# Designing a minibinder against an ester cyclase

How can a helical binder cover a largely nonpolar surface while satisfying the polar groups scattered across it? This site on the ester cyclase of Dehalobacterium formicoaceticum mixes leucines, prolines and aromatic rings with backbone groups and an acidic side chain.

Target sequence: MTIEQNKGVIRDLIEENSVDGIDELCALNFVGHLPYFPVPVGKAEFLEFAKMLFTAFPDLNHDIEFQVAENDIVTSCINVSGTHLGEFKVGENEGIPATGNKVEFYDLLIARMENGKAVEIWAQLDALGLLRQLGAPFLK

Starting binder, 75 residues: MDPAVELMEEQRKNQLKAYKKLGEEYLKDLENNKKYISEEAKEEIKELKKKFKETDNIFEAHGYIEKIMKILEAQ

Predicted complex (target, then binder):
């Protein structure tokens, strides 16, 4: 796969950001290092996370600011936006009930590619900024 | 281990630490401003604070804060 083909796959993954897209474009042995979890997660957990995101933000939108790639690595800078209309629950315990608030934040996503699929990702976001927008009164 | 991965984990931990410090201070102020808190609410808040301190997930931590705030608001 060329660098441009790998960028295209990750662009499709990010812009679709759907259960079907993750199922198609992430490898079976996928590993995700997500800021939402303290440990790496597999493909099944990533799929469940995506379902939770669309429940929490039915209008979730990803706007890619730019992508850079080298060898089998694709890095994407993403502006993420949505309206918090459902429970945002990333762990087994307490979630964040819908606030009705609009959110906008940046996500940095690094993907390692193999045979046209994402085999490993690393994501970072401004979690304090997101929580401030979700109504944490002490983060203003 | 990839140095970039280690830096990302450090940033996650730093954000969690900052959140917990500010959240604990906020809860202390909020509780100190209540004239009355039922014994049932005090026990529930105690359990939620324990979970808040123990979680390694910043979003779970916020969920616990929200629940404590709702309990106090209902008093």

All structures and effects on binding described here come from computation, with no experimental measurement. Each design mutates the incumbent, the best binder so far, which meets the target mainly through helices 1 and 3.

## Glu31→Ile/Ile65→Tyr

Glu31 in helix 1 has no lasting target contact, while Ile65 in helix 3 rests on target Phe138. What do isoleucine and tyrosine offer?

Result: The pair is predicted to be advantageous and becomes the incumbent. Tyr65 spans target Pro137 and Phe138, though binder Met69 loses that proline. Since Ile31 stays off the interface, the broad ring is the likelier, but unproven, contributor.

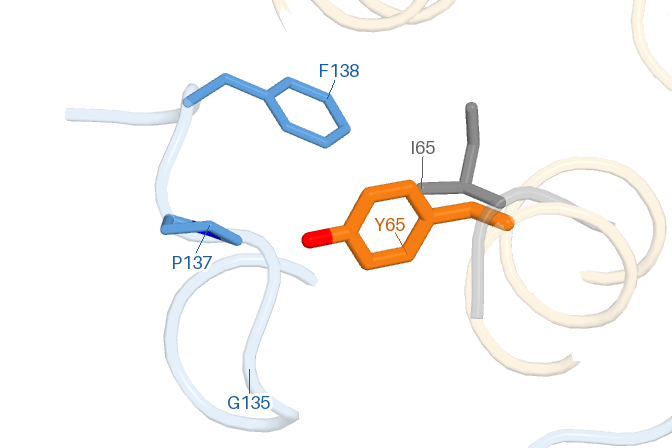
Ile65→Tyr beside target Gly135, Pro137 and Phe138, with the old side chain gray, the new one orange and target residues blue. In every panel, a dashed line is a polar contact in that particular model; some don't hold up in repeat predictions, and the text doesn't count them.

## Tyr19→Trp/Tyr26→Phe

In helix 1, Tyr19 contacts target Leu128, Leu131, Phe138 and Leu139, and Tyr26 covers target Pro137 and Phe138. Can other aromatics substitute?

Result: This design is predicted to be severely damaging. No reliable binding arrangement emerges, so contacts cannot explain why. Tryptophan's bulk is one possibility.

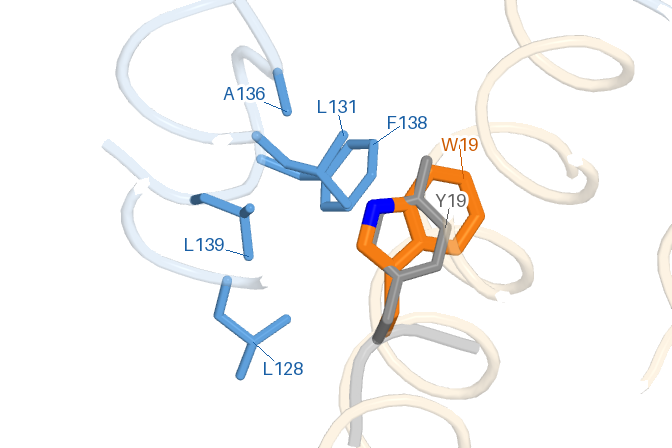
Tyr19→Trp with target Leu128, Leu131, Phe138 and Leu139.

## Gln11→Asp/Gly63→Leu

Gln11 in helix 1 grazes target Gln124, and Gly63 in helix 3 skims target Glu94, Gly95 and Ile96. What follows from adding an acid and a leucine?

Result: Together they are predicted to be advantageous, and both join the incumbent. Asp11 remains peripheral, but Leu63 packs against target Val90 and Glu94, and binder Glu60 also reaches that valine. Leucine plausibly fills vacant space and favors the helix more than glycine does.

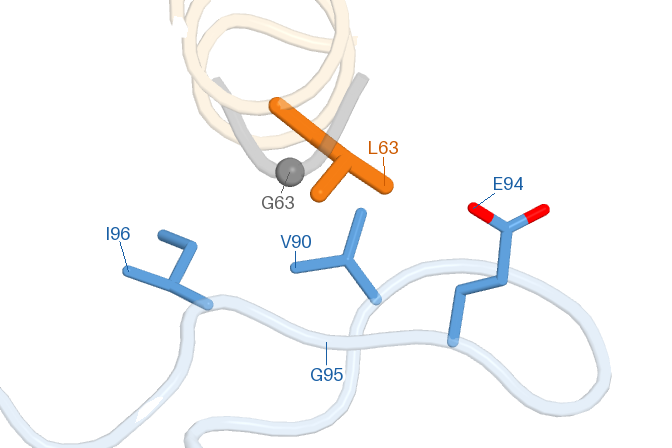
Gly63→Leu with target Val90, Glu94, Gly95 and Ile96.

## Met8→Ile/His62→Met

Met8 in helix 1 lies on target Ile110, Trp122, Ala123 and Gln124, with a backbone hydrogen bond to Gln124. His62 in helix 3 meets target Ile96, Leu131 and Ala136. Do these nonpolar replacements fit?

Result: The exchange is predicted to be highly damaging. Ile8 gains target Leu108 but loses Trp122, Ala123 and the hydrogen bond. Met62 keeps histidine's partners and adds target Pro137. The shorter, branched isoleucine may fit poorly, though either mutation could be responsible.

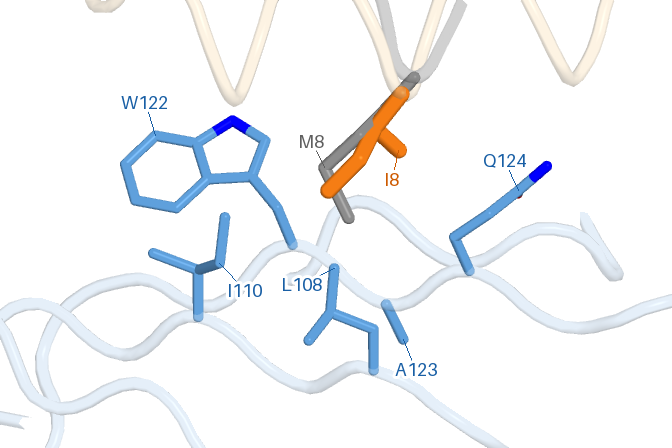
Met8→Ile with target Leu108, Ile110, Trp122 and Gln124.

## Tyr19→Leu/Lys35→Glu

Tyr19 sits among target Leu128, Leu131, Phe138 and Leu139, whereas Lys35, in a binder loop, makes no persistent contact. How do leucine and a charge reversal fare?

Result: They are predicted to be strongly damaging. Leu19 loses target Leu131 and Leu139, and Glu35 stays clear. With tryptophan also faring badly, this pocket may favor tyrosine's particular size.

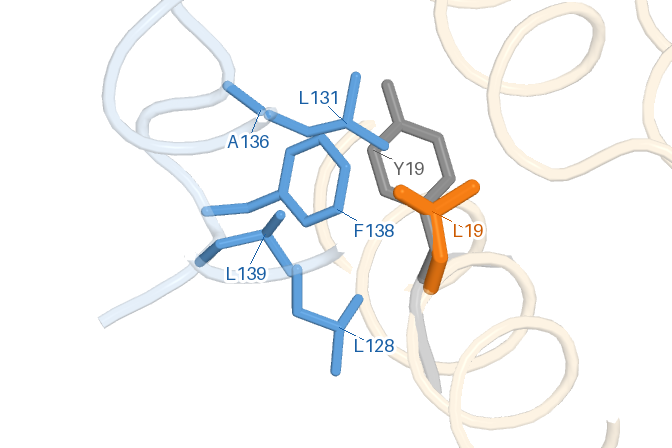
Tyr19→Leu with target Leu128, Leu131, Phe138 and Leu139.

## Ile58→Leu/Glu66→His

In helix 3, Ile58 touches target Ala127 and Leu131, and Glu66 brushes target Leu134. What do an isomer and an imidazole change?

Result: The combination is predicted to be damaging. Leu58 adds target Leu128 and His66 finds target Pro97, but binder Met8 and Gln15 lose hydrogen bonds. Altered branching may shift how helix 1 sits.

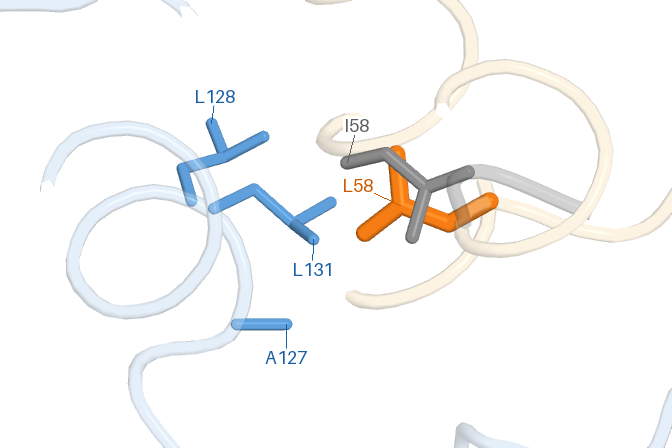
Ile58→Leu with target Ala127, Leu128 and Leu131.

## Asn57→Gln/Leu63→Lys

Asn57, in the loop before helix 3, hardly reaches target Tyr36, and Leu63 lies on target Val90 and Glu94. Do longer polar side chains help?

Result: This pair is predicted to be damaging. Gln57 hydrogen-bonds to the backbone of target Pro35 and Tyr36, and Lys63 to that of Glu94. Binder positions 60 and 63 both leave target Val90, although Gln57 now touches it. The new bonds may not repay the cost of shedding water.

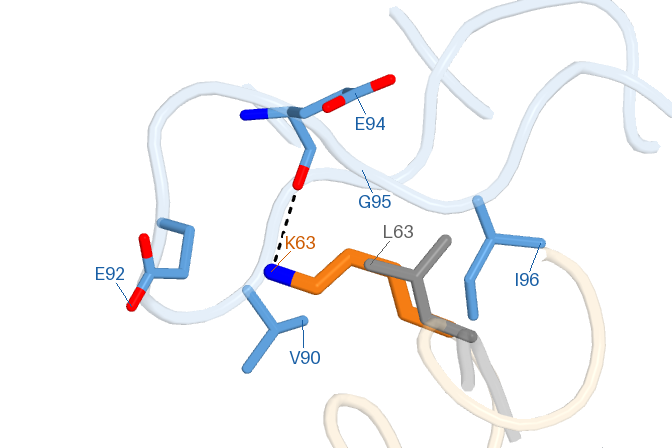
Leu63→Lys with target Val90, Glu94 and Gly95.

## His62→Val/Leu63→Tyr

His62 contacts target Ile96, Leu131 and Ala136, beside Leu63 on target Val90 and Glu94. What if the first shrinks and the second grows?

Result: The change is predicted to be very damaging. Val62 retains only target Leu131, while Tyr63 trades target Val90 for Asn93. Both probably leave nonpolar surface less well covered.

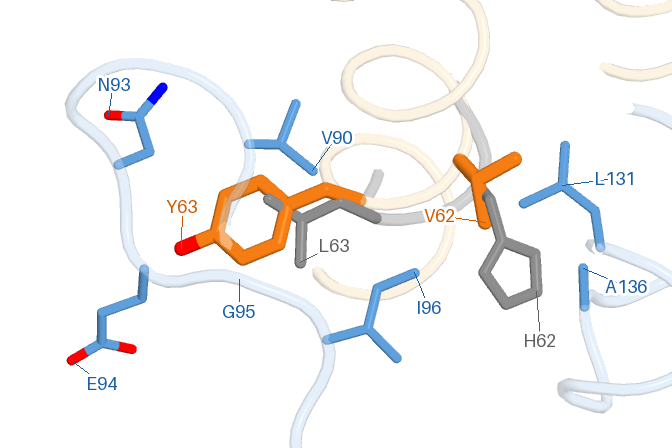
His62→Val/Leu63→Tyr with target Val90, Asn93, Glu94, Ile96, Leu131 and Ala136.

## Gln15→Tyr/His62→Asn

Gln15 in helix 1 hydrogen-bonds to the backbone of target Leu125, Ala127 and Leu128, and His62 nestles against target Ile96, Leu131 and Ala136. Can other polar residues serve?

Result: These mutations are predicted to be severely damaging. The model cannot place the binder with confidence, so the cause is uncertain. Tyrosine is unlikely to reproduce the amide's bonding pattern.

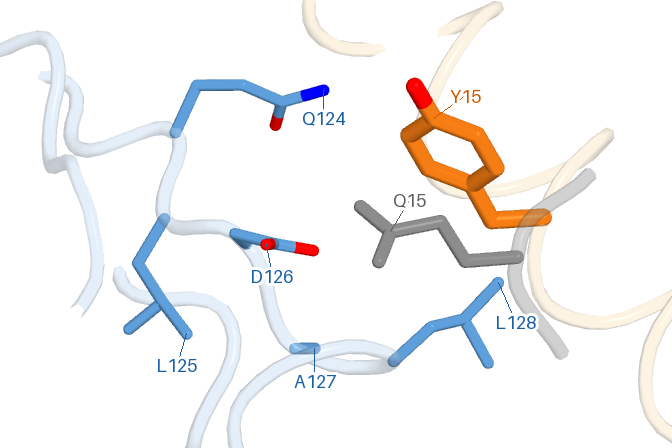
Gln15→Tyr with the target stretch from Gln124 to Leu128.

## Asp11→Phe/Gly23→Ala

In helix 1, Asp11 only skirts target Gln124, as Gly23 does target Phe138. Does added nonpolar surface matter here?

Result: The pair is predicted to be tolerated, and with no clear gain the incumbent stays. Both new side chains pack against those neighbors, while binder Tyr65 loses target Pro137. The gains and loss may cancel.

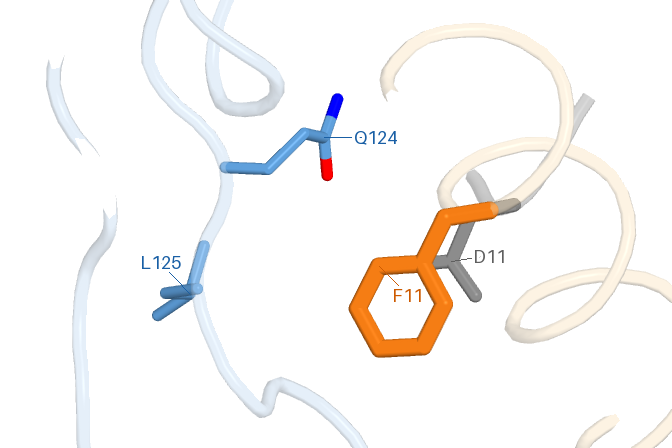
Asp11→Phe with target Gln124 and Leu125.

## Tyr26→Leu/Tyr65→Leu

Both tyrosines cover target Pro137 and Phe138. Can leucines do the same job?

Result: The double replacement is predicted to be highly damaging. Each leucine keeps target Phe138 but loses Pro137. Aromatic faces stack well against proline, which may explain the difference.

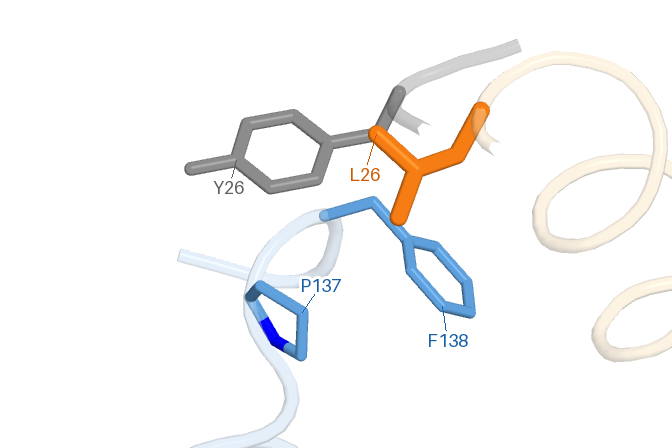
Tyr26→Leu with target Pro137 and Phe138.

## Arg12→Asp/Ile58→Thr

Arg12 in helix 1 leans on target Pro35, and Ile58 on target Ala127 and Leu131. How do smaller polar residues compare?

Result: They are predicted to be damaging. Asp12 still meets the proline, but Thr58 merely grazes target Leu128 and Leu131, and binder Met8 loses its hydrogen bond. Threonine probably matches this greasy patch less well than isoleucine.

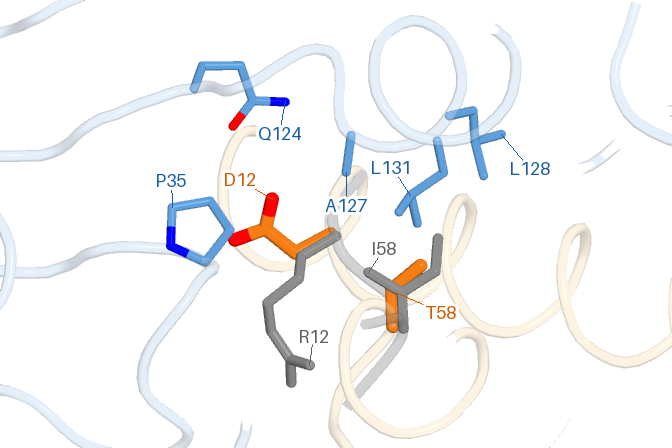
Arg12→Asp/Ile58→Thr with target Pro35, Ala127, Leu128 and Leu131.

## Ile58→Leu/Glu66→Ile

Ile58 rests on target Ala127 and Leu131, with Glu66 at the fringe of target Leu134. What happens when both positions are aliphatic?

Result: This version is predicted to be damaging. Leu58 exchanges target Ala127 for Tyr36 and Leu128, and Ile66 stays marginal. Binder Met8 and Gln15 again lose hydrogen bonds, strengthening the suspicion that leucine at 58 disturbs the fit.

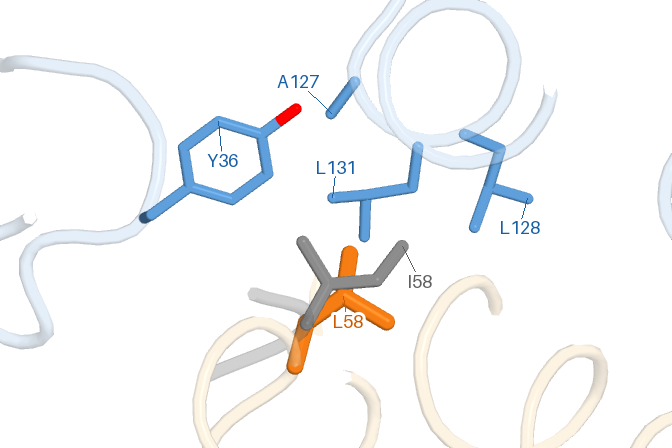
Ile58→Leu with target Tyr36, Ala127, Leu128 and Leu131.

## Gln15→Met/Glu66→Leu

Gln15 bonds to the backbone of target Leu125, Ala127 and Leu128, while Glu66 scarcely meets target Leu134. Can packing replace polarity?

Result: The swap is predicted to be damaging. Met15 packs against target Ala127 and Leu128, and Leu66 against target Ile96, but the amide's hydrogen bonds vanish. Covering backbone groups without satisfying them is a likely cost.

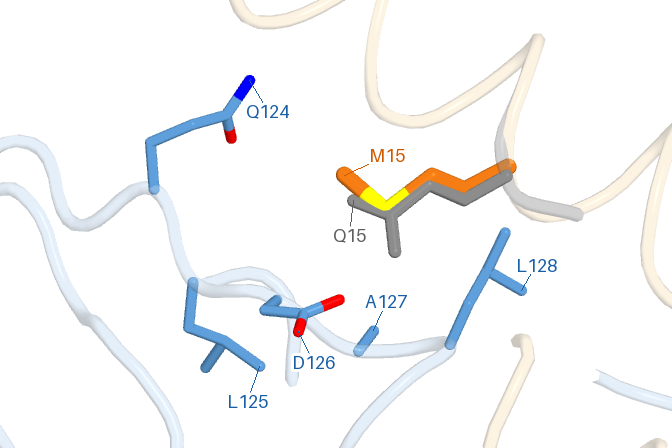
Gln15→Met with target Leu125, Ala127 and Leu128.

## Val5→Phe/Lys67→His

Val5 in helix 1 touches target Trp122, and Lys67 in helix 3 forms a salt bridge with target Glu94. What do rings bring to these positions?

Result: The design is predicted to be damaging. Phe5 adds target Ile110, but binder Met8 loses target Ala123 and its hydrogen bond. His67 offers a hydrogen bond in place of the salt bridge. Crowding near Met8 or weaker charge pairing could account for this.

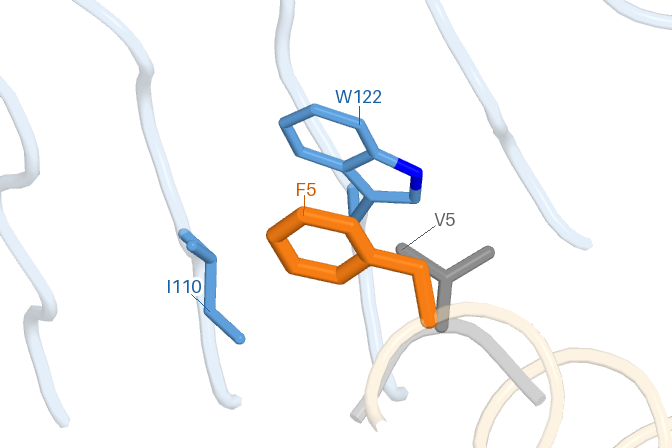
Val5→Phe with target Ile110 and Trp122.

## Tyr26→Ala/Lys67→Glu

Tyr26 lies over target Pro137 and Phe138, and Lys67 pairs with target Glu94. What follows from truncating one and reversing the other's charge?

Result: The combination is predicted to be damaging. Ala26 keeps only target Phe138, binder Tyr65 also leaves target Pro137, and Glu67 sits near the like-charged target Glu94. Lost packing and repulsion probably both contribute.

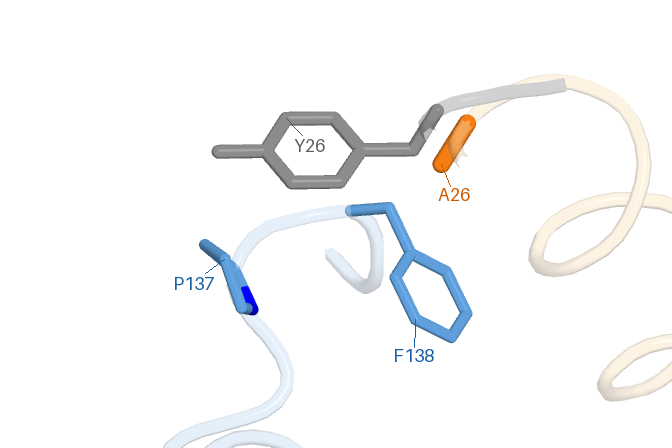
Tyr26→Ala with target Pro137 and Phe138.

## Gly23→Phe/Phe59→Tyr

Gly23 lightly brushes target Phe138, while Phe59 in helix 3 sits among target Tyr36, Phe88, Val90, Leu130 and Leu131. How are an extra ring and a hydroxyl received?

Result: Their effect is predicted to be strongly damaging. Tyr59 loses target Leu130. Phe23 packs on target Phe138, but binder Tyr26 and Tyr65 both lose target Pro137. Alanine at 23 is tolerated in an earlier pair, so excess bulk may be responsible, as may a hydroxyl in a nonpolar pocket.

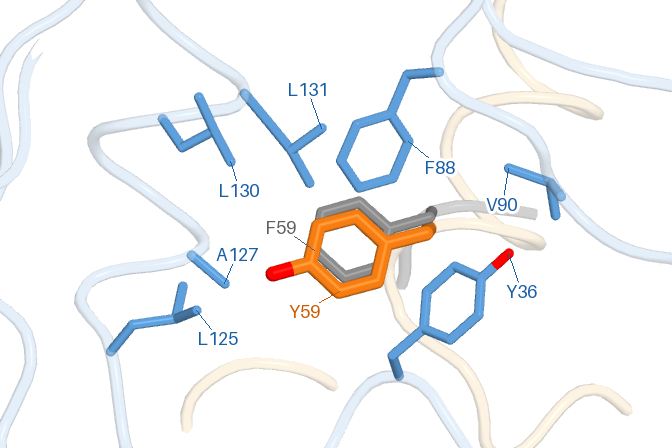
Phe59→Tyr with target Tyr36, Phe88, Val90, Leu130 and Leu131.

## What this target wants

The best design carries Gln11→Asp/Glu31→Ile/Gly63→Leu/Ile65→Tyr. It is predicted to bind far better than the starting binder, with a confidently modelled interface.

Final binder: MDPAVELMEEDRKNQLKAYKKLGEEYLKDLINNKKYISEEAKEEIKELKKKFKETDNIFEAHLYYEKIMKILEAQ

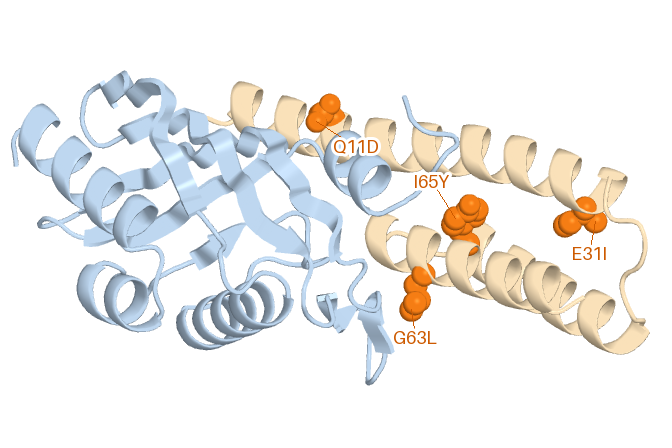
The final complex, with the target pale blue, the binder pale orange and side chains that differ from the start shown as orange spheres.

Because every design pairs mutations, preferences at single positions remain inferences. In helix 1, the predictions favor flexible Met8 along the target strand bearing Trp122, the Gln15 amide against the target backbone, and Tyr19 in the pocket beside target Leu128. Binder Tyr26 and Tyr65 supply aromatic cover for target Pro137 and Phe138.

In helix 3, they favor Ile58, Phe59 and His62 around target Leu131, Leu63 against target Val90, and a positive charge at 67 facing target Glu94.

They disfavor resizing binder residue 19, replacing His62, adding polarity at 58 or 59, and placing a large ring at 23 or an acid at 67. Extra contacts appear to be worth little when they cost existing hydrogen bonds or close packing.